Client: The target is an alpha/beta hydrolase fold protein from the Burkholderia cepacia complex.

Target sequence: MLSRFLSLELGQVHYLSNDRSDLPALLLLHGNASSAASFDDLANALDGRFHLIALDFPGHGRSDRLSMPADAYAYSMEGLRDLLVKAIACLGLSDYSIAANSLGANIAAQALPSLHGLRALILMASIHSSGKDDFFSNVKPDAPSKTSLKPVFDEADIDVLTRAFIHPSRAGKPYARMARDLRESDGNFREQIVRFMALQHWPDEIALLARSTVPLLYIGGRDDAFIQHAFYRKLAQQVPQLDGRLLLLDNVSHVPHLEDASACARSIVEFAESLRSEAS

Starting minibinder: MTLKSFLEFMEEIAEEGIVLDDEQKRFLAKLSRFLFPDASEGDTRRIHRAMKRDLGITDEYLNA

Here is the predicted structure of the unmutated complex.
């Protein structure tokens, strides 16, 4: 994929694209301390099927790092939803799907009322809750979650987080990618996102997903180091559309598209094909 | 977020005159336990004092 930039008021927003505007658009959204480059193997596995666009959120990958306190709002869930909607408009996307990992999936789910032209939403290794109160109950108590929110990562932190985000059977390139993304991520993002999580209203993501007519798929890691296994049953019960569309991948933790791109690609293609059959 | 930056954040909320609703208070109480599960008795008292005195986050929230 080729590097491109959007010039937004807040700064330069980087994205990777295969520029196949003749194909259905699939927008790829990374999670906390990750990057657009985490989708490289998934993009190769999906080649020839989609117009692929992988976005770097501000503070990540090759997108601008923002100034504090002047730009702090852009490092909030409200600011990131606004940025997503703006980026889609600037890219000229009027008919598109989204595949989003973790925090990226929360941004997309919360933005659903504003995502005009959205054809399908693929949620990857994310926690969705009715409100702020039930989020923490869905996180494993021994997950390195507090480490993942530190403003500065030392090398021990990077090692701990890499081993939690990426299944040990996937060591190698996925570890190197994740470690690099952690090192390059803006700690100001993590400070501001936590502050704004406390102060901003979080939409009821369960209600938004349950009410949506947009086709949904969930792809999780069976061995996710952060997500309580009981969460998946609750999600399928609360969002009936996901019954039969909630897939847990073996030997995968928190970043399924980086850990097993082939399995993610097959699941995405099968899902997209099932939607074409229903429409005909 | 460090303990220092958390306490500074509590102070900023109070100085800016932000009035927290019930959901925000519950979230902050849970967040403090989530971020600082191994805090010393002294640091726990500092956290609780900042939340109780300045923000109206009472023991009902802190013990929930």

Consultant: All structures and binding effects here are predictions from computer-generated interfaces, not measurements.

Client: How does Glu12Leu + Leu31Asp fare in the binder?

Consultant: The calculation strongly disfavors it. In the starting design, Glu12 on the first helix forms a salt bridge with target Arg195, while Leu31 on the second rests against target Phe136 and Val194. The variant has no reliable pose. Losing a charge pair and pushing a carboxylate into a hydrophobic patch could both hurt, but their effects cannot be separated.

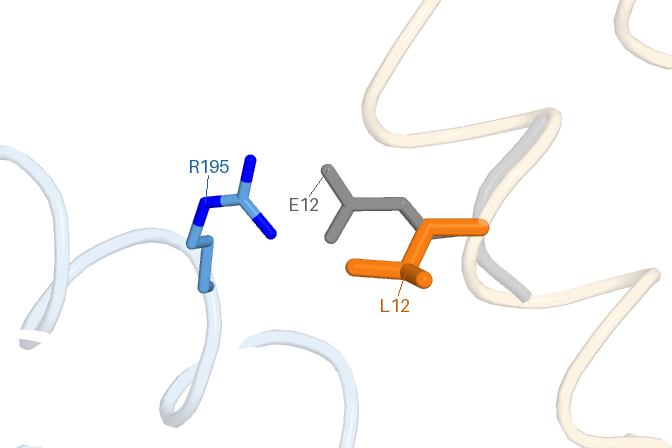
Glu12Leu near target Arg195, overlaid on the earlier pose, with the old side chain gray, the new one orange and target residues blue. The close-ups each come from a single predicted structure, whose polar contacts are dashed; the text goes by what most predictions agree on, which may be fewer bonds.

Client: What about Leu7Lys?

Consultant: It is disfavored. Neither side chain at this first-helix position keeps a steady hold on the target, so the contacts offer no explanation. The leucine may help support the binder's own fold.

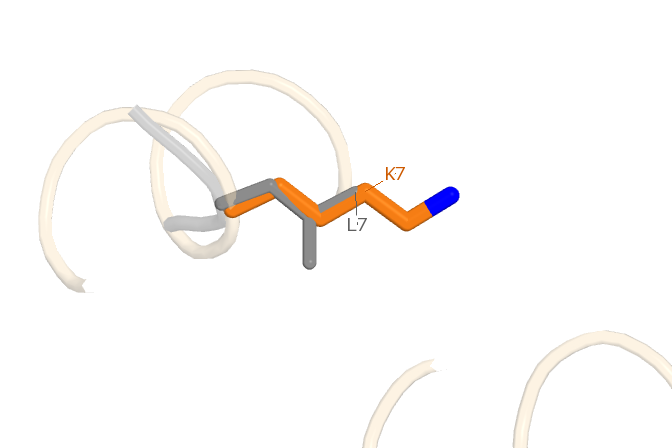
Leu7Lys, with no target residue near enough to draw.

Client: And Phe9Tyr + Phe27Asp?

Consultant: That design is heavily disfavored. Binder Phe9 lies against target Arg195, Ala198 and Leu199, and binder Phe27 against Lys132, Phe136, Met197 and Ala198. After the swaps, the model cannot place the binder with confidence. Replacing a large ring with a short, charged side chain seems the harsher change, though tyrosine's added hydroxyl might also be costly.

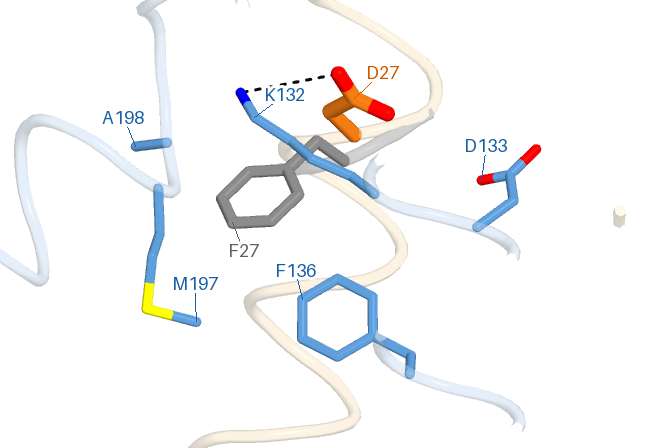
Phe27Asp among target Lys132, Asp133, Phe136, Met197 and Ala198.

Client: What does Lys30Gln do?

Consultant: The calculation favors it, making this design the incumbent. Lys30, on the binder's second helix, has a salt bridge to target Asp133, a hydrogen bond to that residue's backbone, and a contact with Phe136. Gln30 keeps only the Phe136 contact, and binder Glu23 now sits near the like-charged Asp133. These changes do not explain the gain, though a neutral amide may be cheaper than a charge to shield from water beside an aromatic ring.

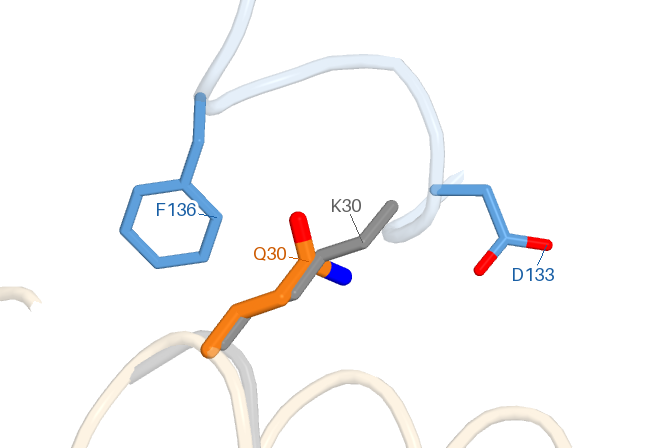
Lys30Gln beside target Asp133 and Phe136.

Client: With Gln30 in place, how about Thr2Tyr + Glu12Asp?

Consultant: The calculation is essentially indifferent, so the incumbent stays. Thr2, in the binder's opening loop, only grazes target Pro151 and Glu191, whereas tyrosine settles against Pro151. The shorter Asp12 still forms the salt bridge with target Arg195. Binder Met1 loses its backbone hydrogen bond to Glu191. Either both swaps matter little or their effects cancel.

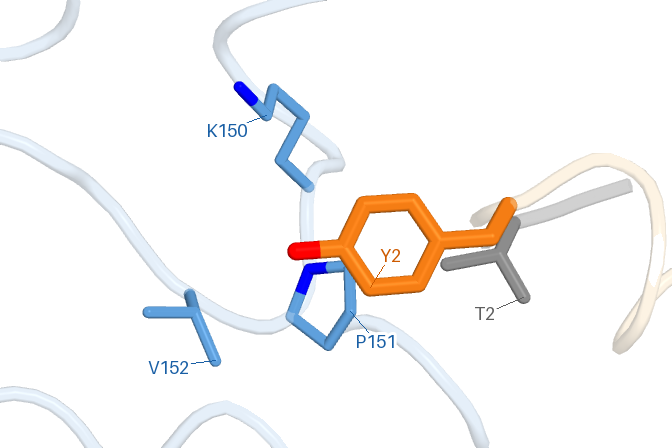
Thr2Tyr near target Lys150, Pro151 and Val152.

Client: How does Phe27Arg come out?

Consultant: Disfavored by the calculation. In the incumbent, the ring touches target Lys132, Phe136, Met197, Ala198 and Trp202. Arginine retains Met197, Ala198 and Trp202 but gives up Lys132 and Phe136. Nearby, binder Glu23 leaves Lys132 for His201 and the Trp202 backbone. Since this swap stands alone, it shows that the predictions prefer phenylalanine here, probably because a broad nonpolar ring fills the site better than a flexible, charged chain.

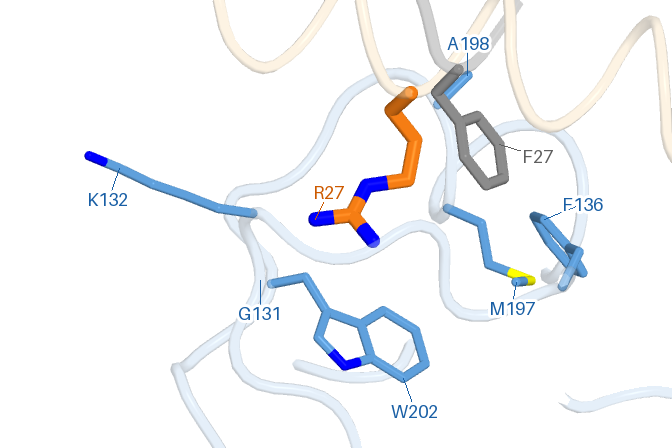
Phe27Arg with target Gly131, Lys132, Phe136, Met197, Ala198 and Trp202.

Client: Suppose we take Glu12Asp + Leu20Asp.

Consultant: That pair is strongly disfavored. Asp12 again keeps the Arg195 salt bridge. Leu20, in the loop between the binder's first and second helices, brushes target Leu199, while Asp20 has no lasting contact. Binder Gln24 also trades its hydrogen bond with the Leu199 backbone for bonds to Lys132 and the Ala198 backbone. Because Asp12 was tolerated alongside Tyr2, suspicion falls on Asp20, which may unsettle the packing between the helices.

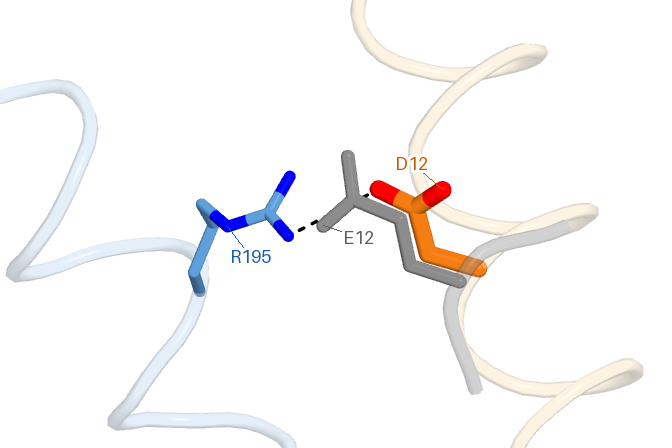
Glu12Asp next to target Arg195.

Client: What happens with Ser5Arg + Gln24Glu?

Consultant: The calculation disfavors it by a wide margin. On the binder's first helix, Ser5's hydrogen bond to target Glu191 becomes a salt bridge from arginine, and Glu16 gains another with Arg195. But Gln24 loses its hydrogen bond to the Leu199 backbone, with Glu24 only skimming Lys132, Ala198 and Leu199. Binder Met1 also slips off Arg195. Glutamate cannot donate a hydrogen bond as glutamine does, and arginine may be too bulky at position 5. Whichever matters more, the new salt bridges do not compensate.

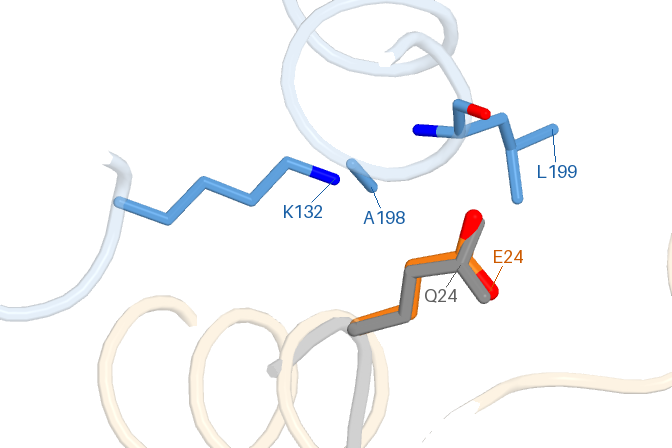
Gln24Glu near target Lys132, Ala198 and Leu199.

Client: And Phe27Leu + Phe34Tyr?

Consultant: It is sharply disfavored. Of the ring's target partners, Leu27 reaches only Met197, and binder Glu23 again lets go of Lys132. Farther along the second helix, Tyr34 keeps phenylalanine's contacts with target Phe136 and Ser145, adds Val139, and hydrogen bonds to Ser145. The lost packing at position 27 is the likelier cause, which would fit the arginine result and suggest that size and shape matter along with hydrophobicity. Tyr34 is not tested alone, however.

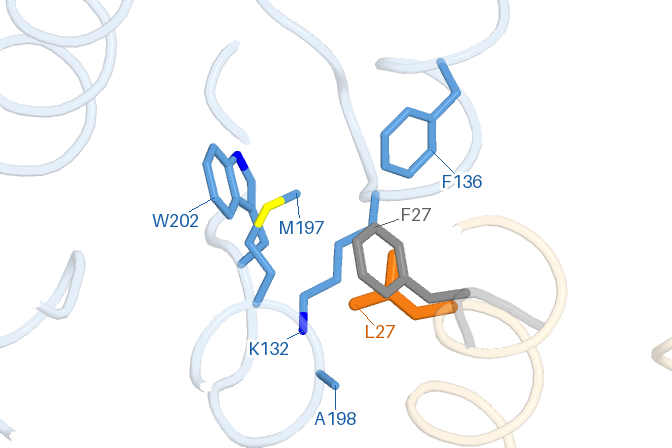
Phe27Leu among target Lys132, Phe136, Met197, Ala198 and Trp202.

Client: Where does Ser5Asp + Glu23Leu land?

Consultant: Far behind the incumbent, strongly disfavored. Asp5 loses serine's hydrogen bond to target Glu191, plausibly because the carboxylates repel. Leu23 removes the like-charge pairing with Asp133, but it abandons Glu23's packing and backbone hydrogen bond at Lys132 and leans on His201 instead. Binder Asp38 also loses its salt bridge with target Lys146. Either swap could be responsible.

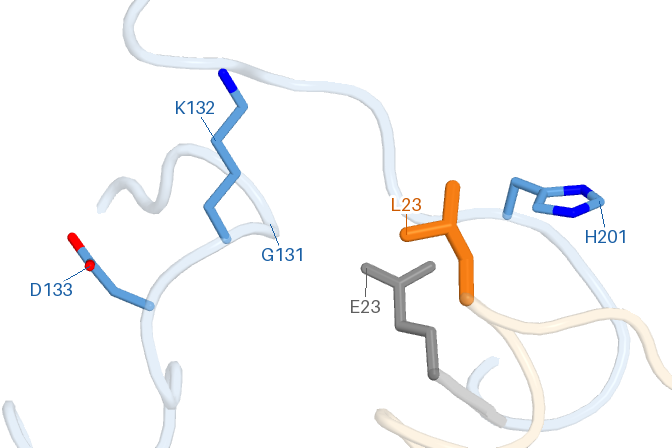
Glu23Leu with target Gly131, Lys132, Asp133 and His201.

Client: How about Glu16Asn + Ser32His?

Consultant: This design is favored by the calculation and takes over as the incumbent. Neither position 16 on the first helix nor 32 on the second touches the target consistently, before or after. Elsewhere, binder Thr2 settles onto target Pro151, and Met1 loses its backbone hydrogen bond to Glu191. That hardly accounts for the improvement. An indirect effect through the binder's shape or charge is possible, and neither swap can be credited alone.

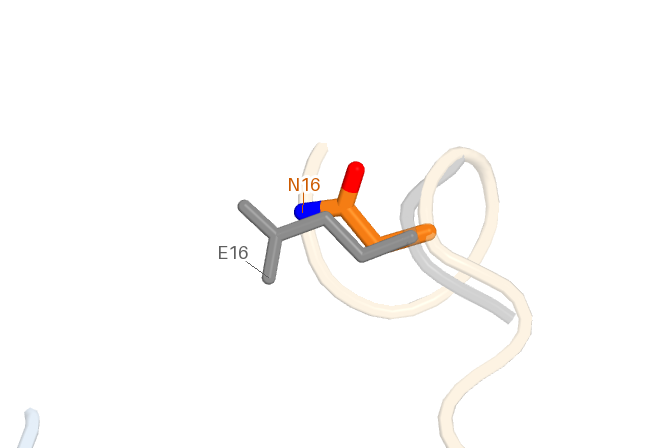
Glu16Asn, with no target residue within drawing range.

Client: Carrying those forward, what about Met1Val + Glu12Gln?

Consultant: The calculation favors this pair, and both swaps join the incumbent. Val1 preserves methionine's backbone-to-backbone hydrogen bond with target Leu149 and its packing against Glu191 and Val194. It loses Arg195 but restores the backbone hydrogen bond to Glu191. Gln12 replaces the Arg195 salt bridge with a neutral hydrogen bond, and binder Phe34 picks up target Val139. The compact valine may seat the chain's end better, though the credit cannot be divided. Position 12 evidently can do without a charge.

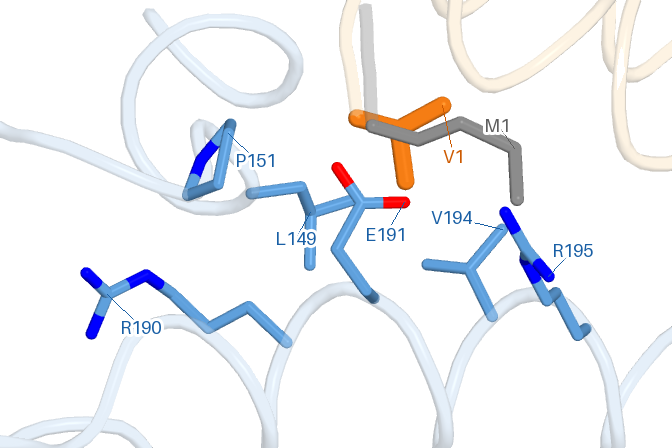
Met1Val with target Leu149, Pro151, Arg190, Glu191, Val194 and Arg195.

Client: What is the verdict on Ile13Leu?

Consultant: It is neither favored nor disfavored to any real degree, so Ile13 stays. Both side chains reach from the first helix to target Leu199. They are equal in size and similarly hydrophobic, and this contact seems insensitive to where the branch sits.

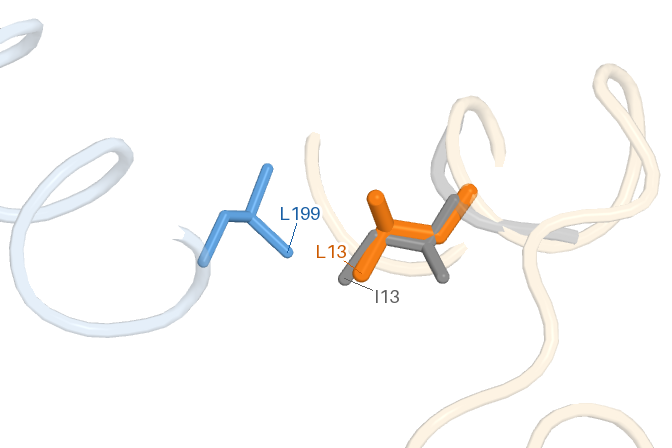
Ile13Leu beside target Leu199.

Client: And Ser5His + Phe9Met?

Consultant: The calculation weighs heavily against it. His5 still hydrogen bonds to target Glu191 and now packs against it, but Ser5's backbone hydrogen bond to Arg195 is gone. Met9 keeps Arg195 and gains Val194 while losing the ring's contacts with Ala198 and Leu199. The binder's tip shifts too: Val1 leaves Glu191 and bonds to the Lys146 backbone, and Thr2 leaves Pro151. A bulkier residue at 5, a missing ring at 9, or both may be displacing the first helix.

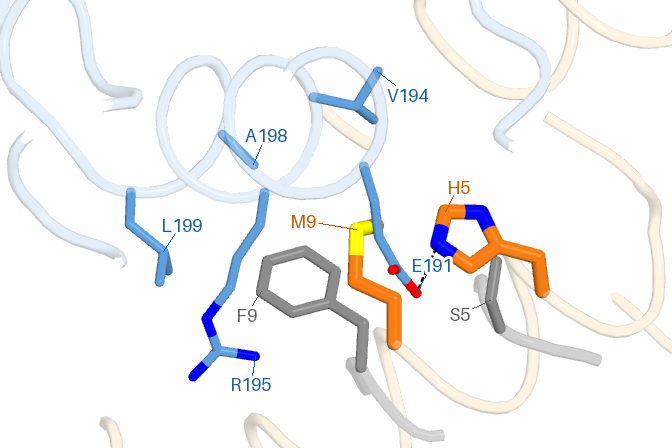
Phe9Met and Ser5His with target Glu191, Val194, Arg195, Ala198 and Leu199.

Client: Which design comes out best overall?

Consultant: The one carrying Met1Val + Glu12Gln + Glu16Asn + Lys30Gln + Ser32His. The calculation strongly favors it over the start and models its interface with confidence.

Final sequence: VTLKSFLEFMEQIAENGIVLDDEQKRFLAQLHRFLFPDASEGDTRRIHRAMKRDLGITDEYLNA

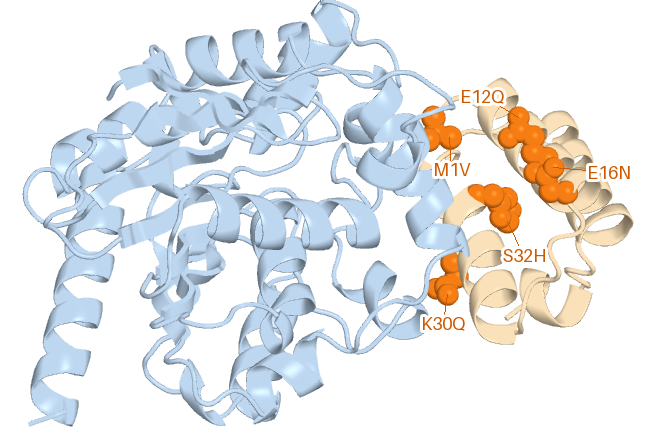
The whole final complex, with the target pale blue, the binder pale orange and side chains that differ from the start as orange spheres.

Client: So what does this target want from a binder?

Consultant: The predictions favor a hydrophobic face over target Phe136, Val194, Met197, Ala198 and Leu199. Binder Phe27 has the clearest support, joined by Phe9, Leu31 and Phe34, whose swaps are only seen in pairs. Isoleucine or leucine serves at 13.

Around that face, they favor small Ser5 at target Glu191, Gln24 at the Leu199 backbone, a polar partner for Arg195 at 12, and glutamine over lysine at 30. The best design also holds target Leu149 through Val1's backbone and Lys132 through Glu23, with salt bridges from Arg26 to Asp133 and from Asp38 to Lys146.

The predictions advise against shrinking or charging position 27 and, less certainly, against adding charge at 31 or 24, or bulk or charge at 5. Leu7 and Leu20 are best kept despite having little or no target contact. Avoid chasing salt bridges for their own sake, since designs that give one up can be favored while a design that adds them falls far behind.